Biochemist: The target is a SPOR domain-containing protein from Lewinellaceae: MMRILSVLFTWSLLSTCVSAQASVSVNVDPRVETLMDLFVRSNEATNKVSGWRVQILATTDRARLETVEADFKVNYPNIPVDWVHTKPYYKLRAGAFLTKQEAERLKFTLNRQFEGVYLVKDDVKKSELLRMY

The starting design is a 94-residue minibinder: PSFEERVKKNFGVDYEEIERKVKEIFKTKPPEEIMDAVFDLLEEAFKGKLLEKSKSLLKQAREAMRKVKQPPKEESVYIFVRALIRSFIADAEQ

Here is the predicted structure of the unmutated complex.
């Protein structure tokens, strides 16, 4: 009886120490790193910064490009959209983000309406970022 | 709803006034004092209006900003302030 009580007591103390160590590590909000990266990267740039966009269309048909772009502007008036021409394709790109994680949210939304939606790295303007934030 | 409308709805805070005061800070403070003044402004504007999680985020962001040596640029401060306040909105609308 005394040996069993002694083992339970020592086990209980070891559990307490482990709990105390685990609680010491948990006070940093992960959004702090994201916010600081946002500030530092935008502050280093004069006009443009390396970032992310969502590509929603690649087509050889200029008329299709113009129709999709116009429809996008009507449906998402606050999201910047533009195209680049990489022969033979016109590539329509929406949004402006500093992080891939933020761009993933728009990609998820747009994947409901467009096929073959994916993230691209691109230089983004500070003015475009302000429209997104 | 617009960002400004969401800030007003969730916190009763006028974001246009915050932005005007940030502009005044840039006109009147030396570069090394700007971010402390911006955080003083934010702490006063949101006093008594943030959940504990958002108050903790604001405090931690302030301490992290003190380690940044770059002089702040006005547009970068607007981007940062809007992103920080969006985090407050996310906490409040959870």
């Amino acid at each position: 009886m005394m040996r069993i009580l002694s083992v339970l007591f020592t086990w209980s103390l070891l559990s307490t120490c482990v709990s105390a160590q685990a609680s010491v590590s948990v006070n940093v909000d992960p959004r702090v790193e994201t916010l600081m990266d946002l500030f530092v990267r935008s502050n280093e740039a004069t006009n443009k910064v390396s970032g992310w966009r969502v590509q929603i269309l690649a087509t050889t048909d200029r008329a299709r490009l113009e129709t999709v772009e116009a429809d996008f502007k009507v449906n998402y008036p606050n999201i910047p959209v533009d195209w680049v021409h990489t022969k033979p394709y016109y590539k329509l790109r929406a949004g402006a983000f500093l992080t891939k994680q933020e761009a993933e949210r728009l990609k998820f939304t747009l994947n409901r309406q467009f096929e073959g939606v994916y993230l691209v790295k691109d230089d983004v303007k500070k003015s475009e970022l302000l429209r997104m934030y | 709803p617009s960002f400004e409308e969401r800030v007003k709805k969730n916190f009763g805070v006028d974001y246009e006034e915050i932005e005007r005061k940030v502009k005044e800070i840039f006109k009147t403070k030396p570069p090394e004092e700007i971010m402390d003044a911006v955080f003083d402004l934010l702490e006063e504007a949101f006093k008594g209006k943030l959940l504990e999680k958002s108050k903790s985020l604001l405090k931690q962001a302030r301490e992290a900003m003190r380690k940044v040596k770059q002089p702040p640029k006005e547009e970068s401060v607007y981007i940062f302030v809007r992103a920080l306040i969006r985090s407050f909105i996310a906490d409040a609308e959870q």

How does it sit?

Structural biologist: Its fourth and fifth helices cover the target's hydrophobic V32, L35, M36 and F39. The loop between them hydrogen-bonds to target N43 and E44, and binder D91 forms a salt bridge with target R31. All structures and binding effects here are computed, not measured.

Biochemist: What effect should A64S+Q70N+F80D have on binding?

Structural biologist: It is expected to diminish binding greatly. No reliable pose emerges. Binder F80 originally rests against target L35 and F39, where a charge is probably costly, though the other edits may contribute.

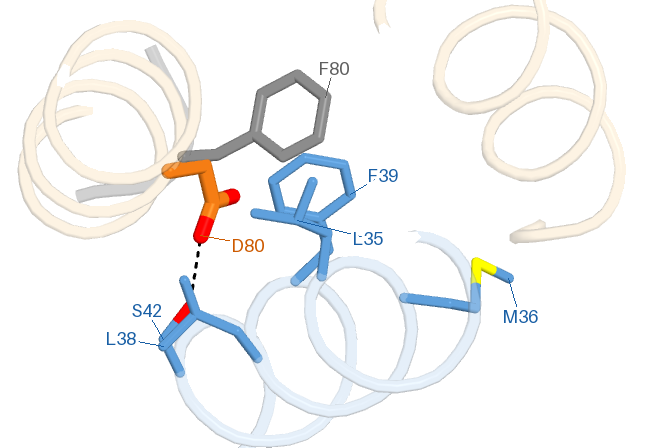
F80D near target L35, M36 and F39, with the old side chain gray, the new one orange and target residues blue. In every panel, a dashed line is a polar contact in that particular model; the text counts only contacts that most of the models share.

Biochemist: Does Q70L+L84Y weaken the interaction?

Structural biologist: Yes, severely, in the prediction, which finds no convincing placement. Leucine cannot reproduce binder Q70's hydrogen bonds to target N43 and E44, and tyrosine may crowd target L35.

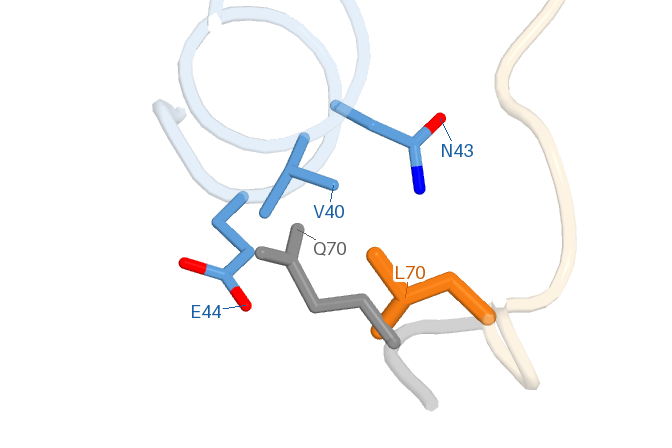
Q70L beside target V40, N43 and E44.

Biochemist: Does the P71K+E75L mutant bind more tightly than the start?

Structural biologist: No, it is predicted to bind about as tightly. Binder K71 keeps the backbone hydrogen bond to target N43, which needs no particular side chain. Binder L75 gains packing against target K126, but some packing on target F39 disappears.

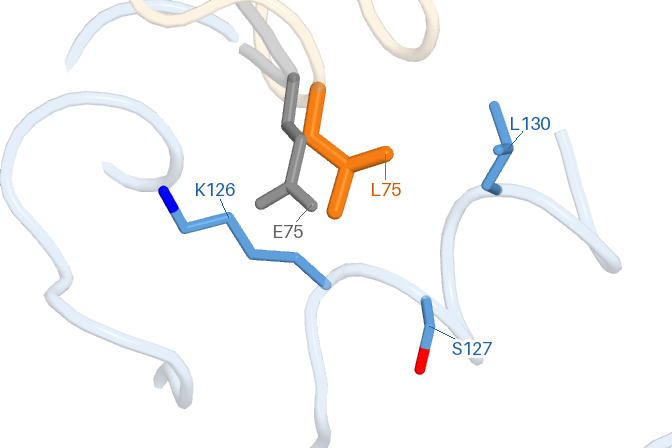
E75L beside target K126, S127 and L130.

Biochemist: What is expected of E75N+R86E?

Structural biologist: Essentially no change in predicted binding. Binder position 75 stays peripheral, while position 86 lets go of target Y133, suggesting that contact is dispensable here.

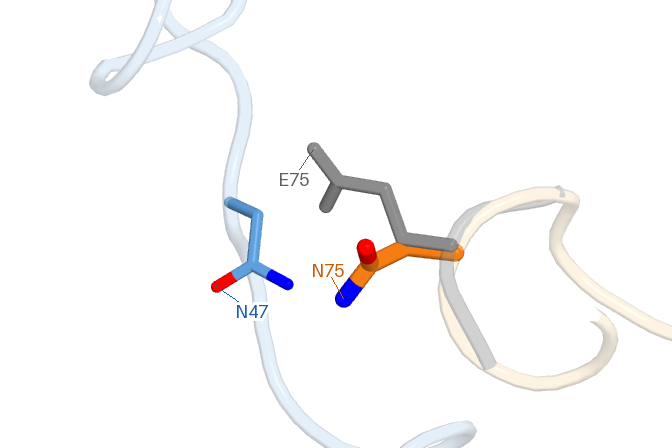
E75N near target N47, with the old binder overlaid on the new pose.

Biochemist: Does L57N+L84I loosen the interaction?

Structural biologist: Yes, the modelled interaction weakens. Binder I84 still meets target L35, but N57 loses leucine's contacts with target R31 and L35 while gaining V32. A polar amide probably covers this patch less well.

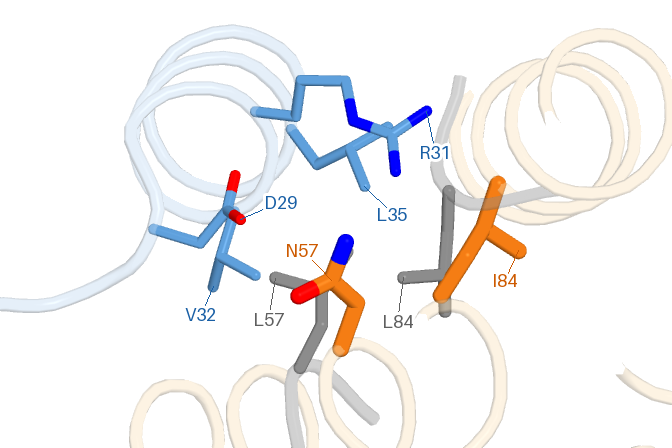
L57N+L84I against target D29, R31, V32 and L35.

Biochemist: Does P71K+K73Q+A83M bind more tightly than the start?

Structural biologist: Yes, it is predicted to, and becomes the current lead. Where alanine hardly reached the target, binder M83 contacts target L35, L38, L98 and Y133, plausibly filling a hydrophobic hollow. Binder Q73 adds hydrogen bonds to target K126 and the A45 backbone. The edits arrive together, so none earns sole credit.

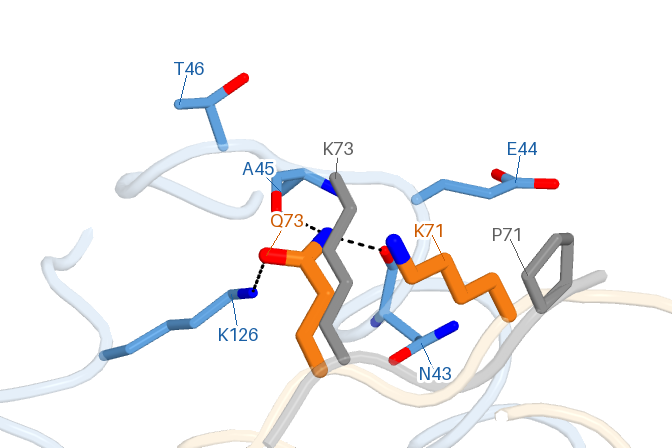
P71K+K73Q near target N43, A45 and K126.

Biochemist: On that lead, what should A61V+Q73M+S87D do?

Structural biologist: It is expected to diminish binding. Binder V61 gains packing on target V32, but methionine forfeits Q73's side-chain hydrogen bonds, and D87 loses a backbone hydrogen bond to target R31. Those polar losses may outweigh the gain.

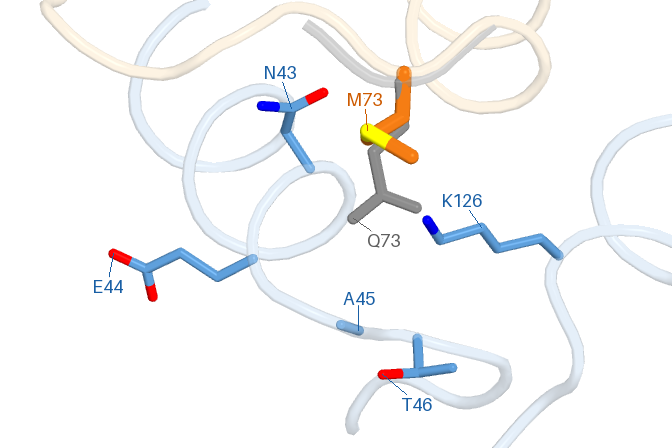
Q73M near target N43, A45 and K126.

Biochemist: Does S76N+R86W weaken the interaction?

Structural biologist: Yes, computed binding is weaker. Tryptophan loses binder R86's hydrogen bond to the backbone of target Y133. Binder N76 still makes hydrogen bonds, but the nearby loop loses its bonds to target V40 and A45, perhaps nudged by the larger side chain.

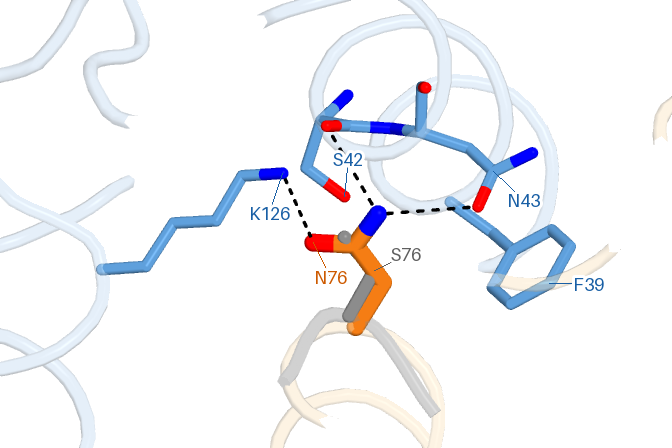
S76N among target F39, S42, N43 and K126.

Biochemist: Does Q73D+S76H+F80L bind more tightly than the current lead?

Structural biologist: No, far less tightly by prediction, with no trustworthy pose. Aspartate may not replace binder Q73's hydrogen bonding, histidine may crowd target S42 and N43, and leucine offers target F39 less surface than phenylalanine.

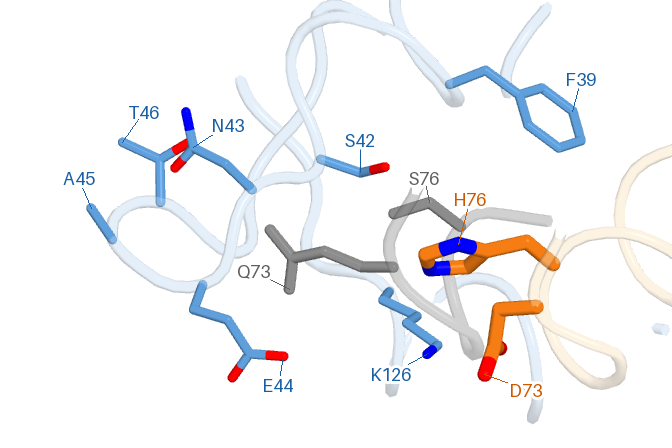
Q73D+S76H near target S42, N43, A45 and K126.

Biochemist: What effect is expected from A64S+Y78E?

Structural biologist: It is expected to enhance binding, and both edits are carried forward. The contacts don't explain why: binder S64 lies against target M36 as alanine did, and E78, like tyrosine, only grazes target L130.

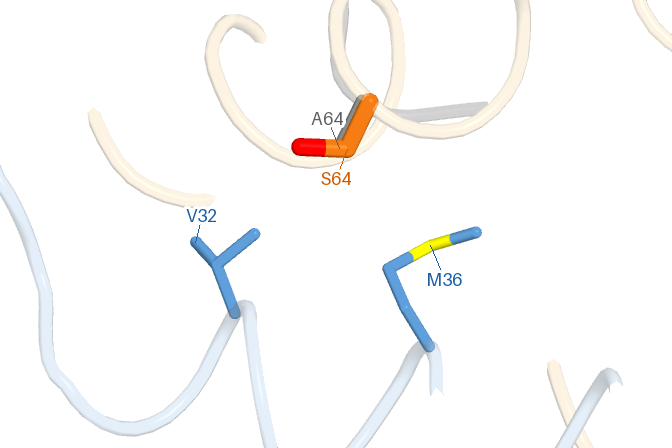
A64S beside target V32 and M36.

Biochemist: Is the interaction weaker with S76W+R86F?

Structural biologist: Yes, it is predicted to be much weaker, and no dependable complex forms. Binder S76 nestles against target F39, S42 and N43, probably leaving no room for tryptophan. Phenylalanine also cannot supply arginine's hydrogen bond to target Y133.

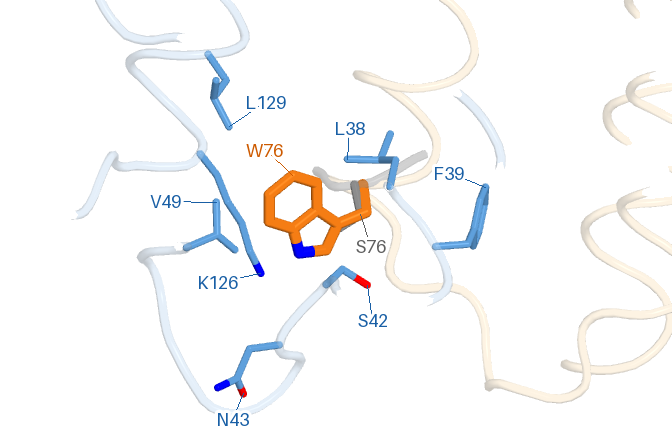
S76W among target F39, S42, N43 and K126.

Biochemist: Does F3Y+E78V hold the target more tightly than the current lead?

Structural biologist: No, less tightly, as modelled. Binder position 3 still only brushes target Y133, and V78 actually gains packing on target L130, so the contacts leave this decline unexplained.

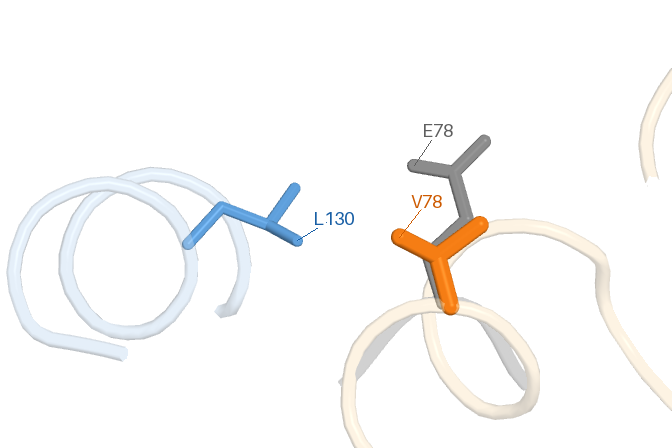
E78V beside target L130.

Biochemist: How should A61V+S87V affect binding?

Structural biologist: Predicted binding improves, making this mutant the current lead. The valines turn glancing contacts into packing, binder V61 on target V32 and binder V87 on target R31. Binder L57 also gains target V32 and L35. Modest extra nonpolar bulk seems to suit this patch, although A61V earlier appeared in a mutant that fared worse.

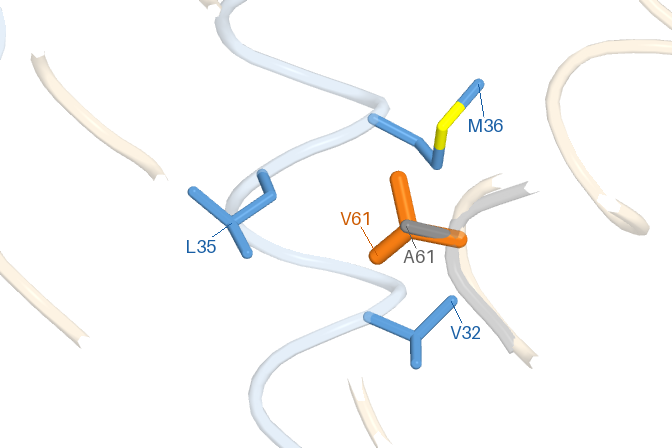
A61V near target V32, L35 and M36.

Biochemist: Does E75L+E78L+D91A weaken the interaction?

Structural biologist: No, the computed interaction is essentially unaffected. Binder L75 retains target K126, L78 stays marginal, and A91 gives up the salt bridge to target R31. That bridge may add little, unless the leucines compensate.

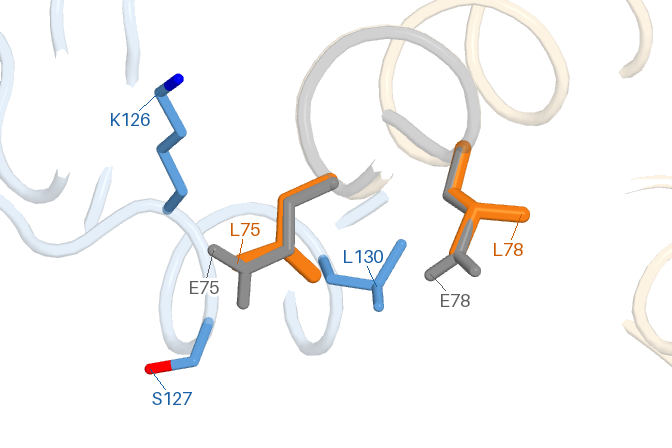
E75L+E78L near target K126, S127 and L130.

Biochemist: Does M83V+L84K bind more tightly than the current lead?

Structural biologist: No, it is expected to bind less tightly. Valine touches only target Y133, losing methionine's reach to L35, L38 and L98. Binder K84 also brings a charge beside hydrophobic target L35. Either could be responsible.

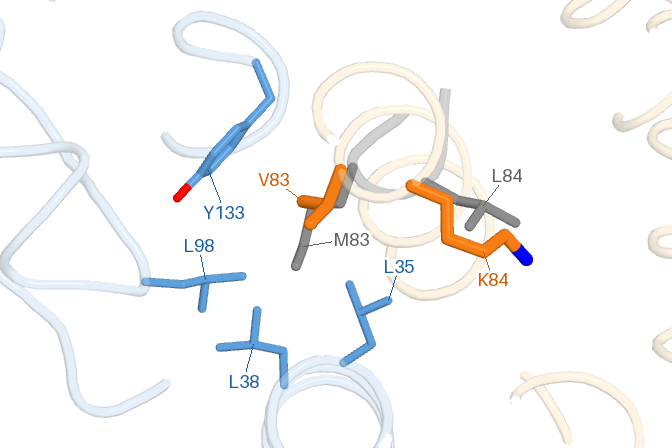
M83V+L84K against target L35, L38, L98 and Y133.

Biochemist: What is the expected effect of L57V+E78D?

Structural biologist: It is predicted to diminish binding. Binder L57 spans target D29, R31, V32 and L35, whereas the shorter valine reaches only D29. Binder position 78 stays marginal, so lost reach is a plausible cause, though not an isolated one.

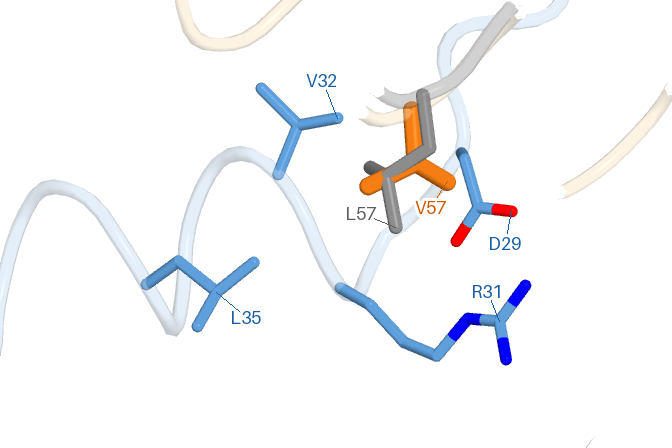
L57V against target D29, R31, V32 and L35.

Biochemist: Which design comes out best overall?

Structural biologist: The one carrying A61V+A64S+P71K+K73Q+Y78E+A83M+S87V: PSFEERVKKNFGVDYEEIERKVKEIFKTKPPEEIMDAVFDLLEEAFKGKLLEKSKSLLKQVRESMRKVKQKPQEESVEIFVRMLIRVFIADAEQ

Its predicted binding is far better than the start's, and its interface is modelled with confidence.

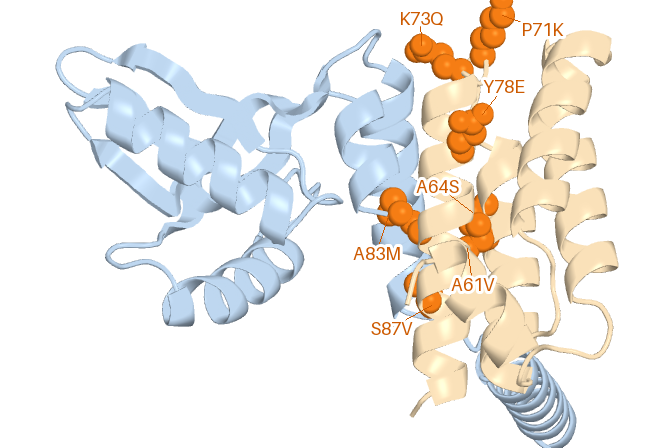
The final complex, with the target pale blue, the binder pale orange and side chains that differ from the start as orange spheres.

Biochemist: So what does this target want from a binder?

Structural biologist: The predictions favor hydrophobic coverage of the target helix from R31 to F39. On the binder, that means leucine at 57, valines at 61 and 87, methionine at 65, phenylalanine at 80, and a long, flexible methionine at 83 reaching toward target L98 and Y133. They also favor a polar network around target S42, N43, E44 and K126, supplied by binder Q70, Q73 and a small S76.

Edits always come in groups, so individual preferences remain inferences. Binder positions 75 and 91 look tolerant. The predictions argue against enlarging 76, shortening 57 or 83, removing hydrogen-bonding groups at 70 or 73, and placing charge at 80 or 84 against the target's hydrophobic face.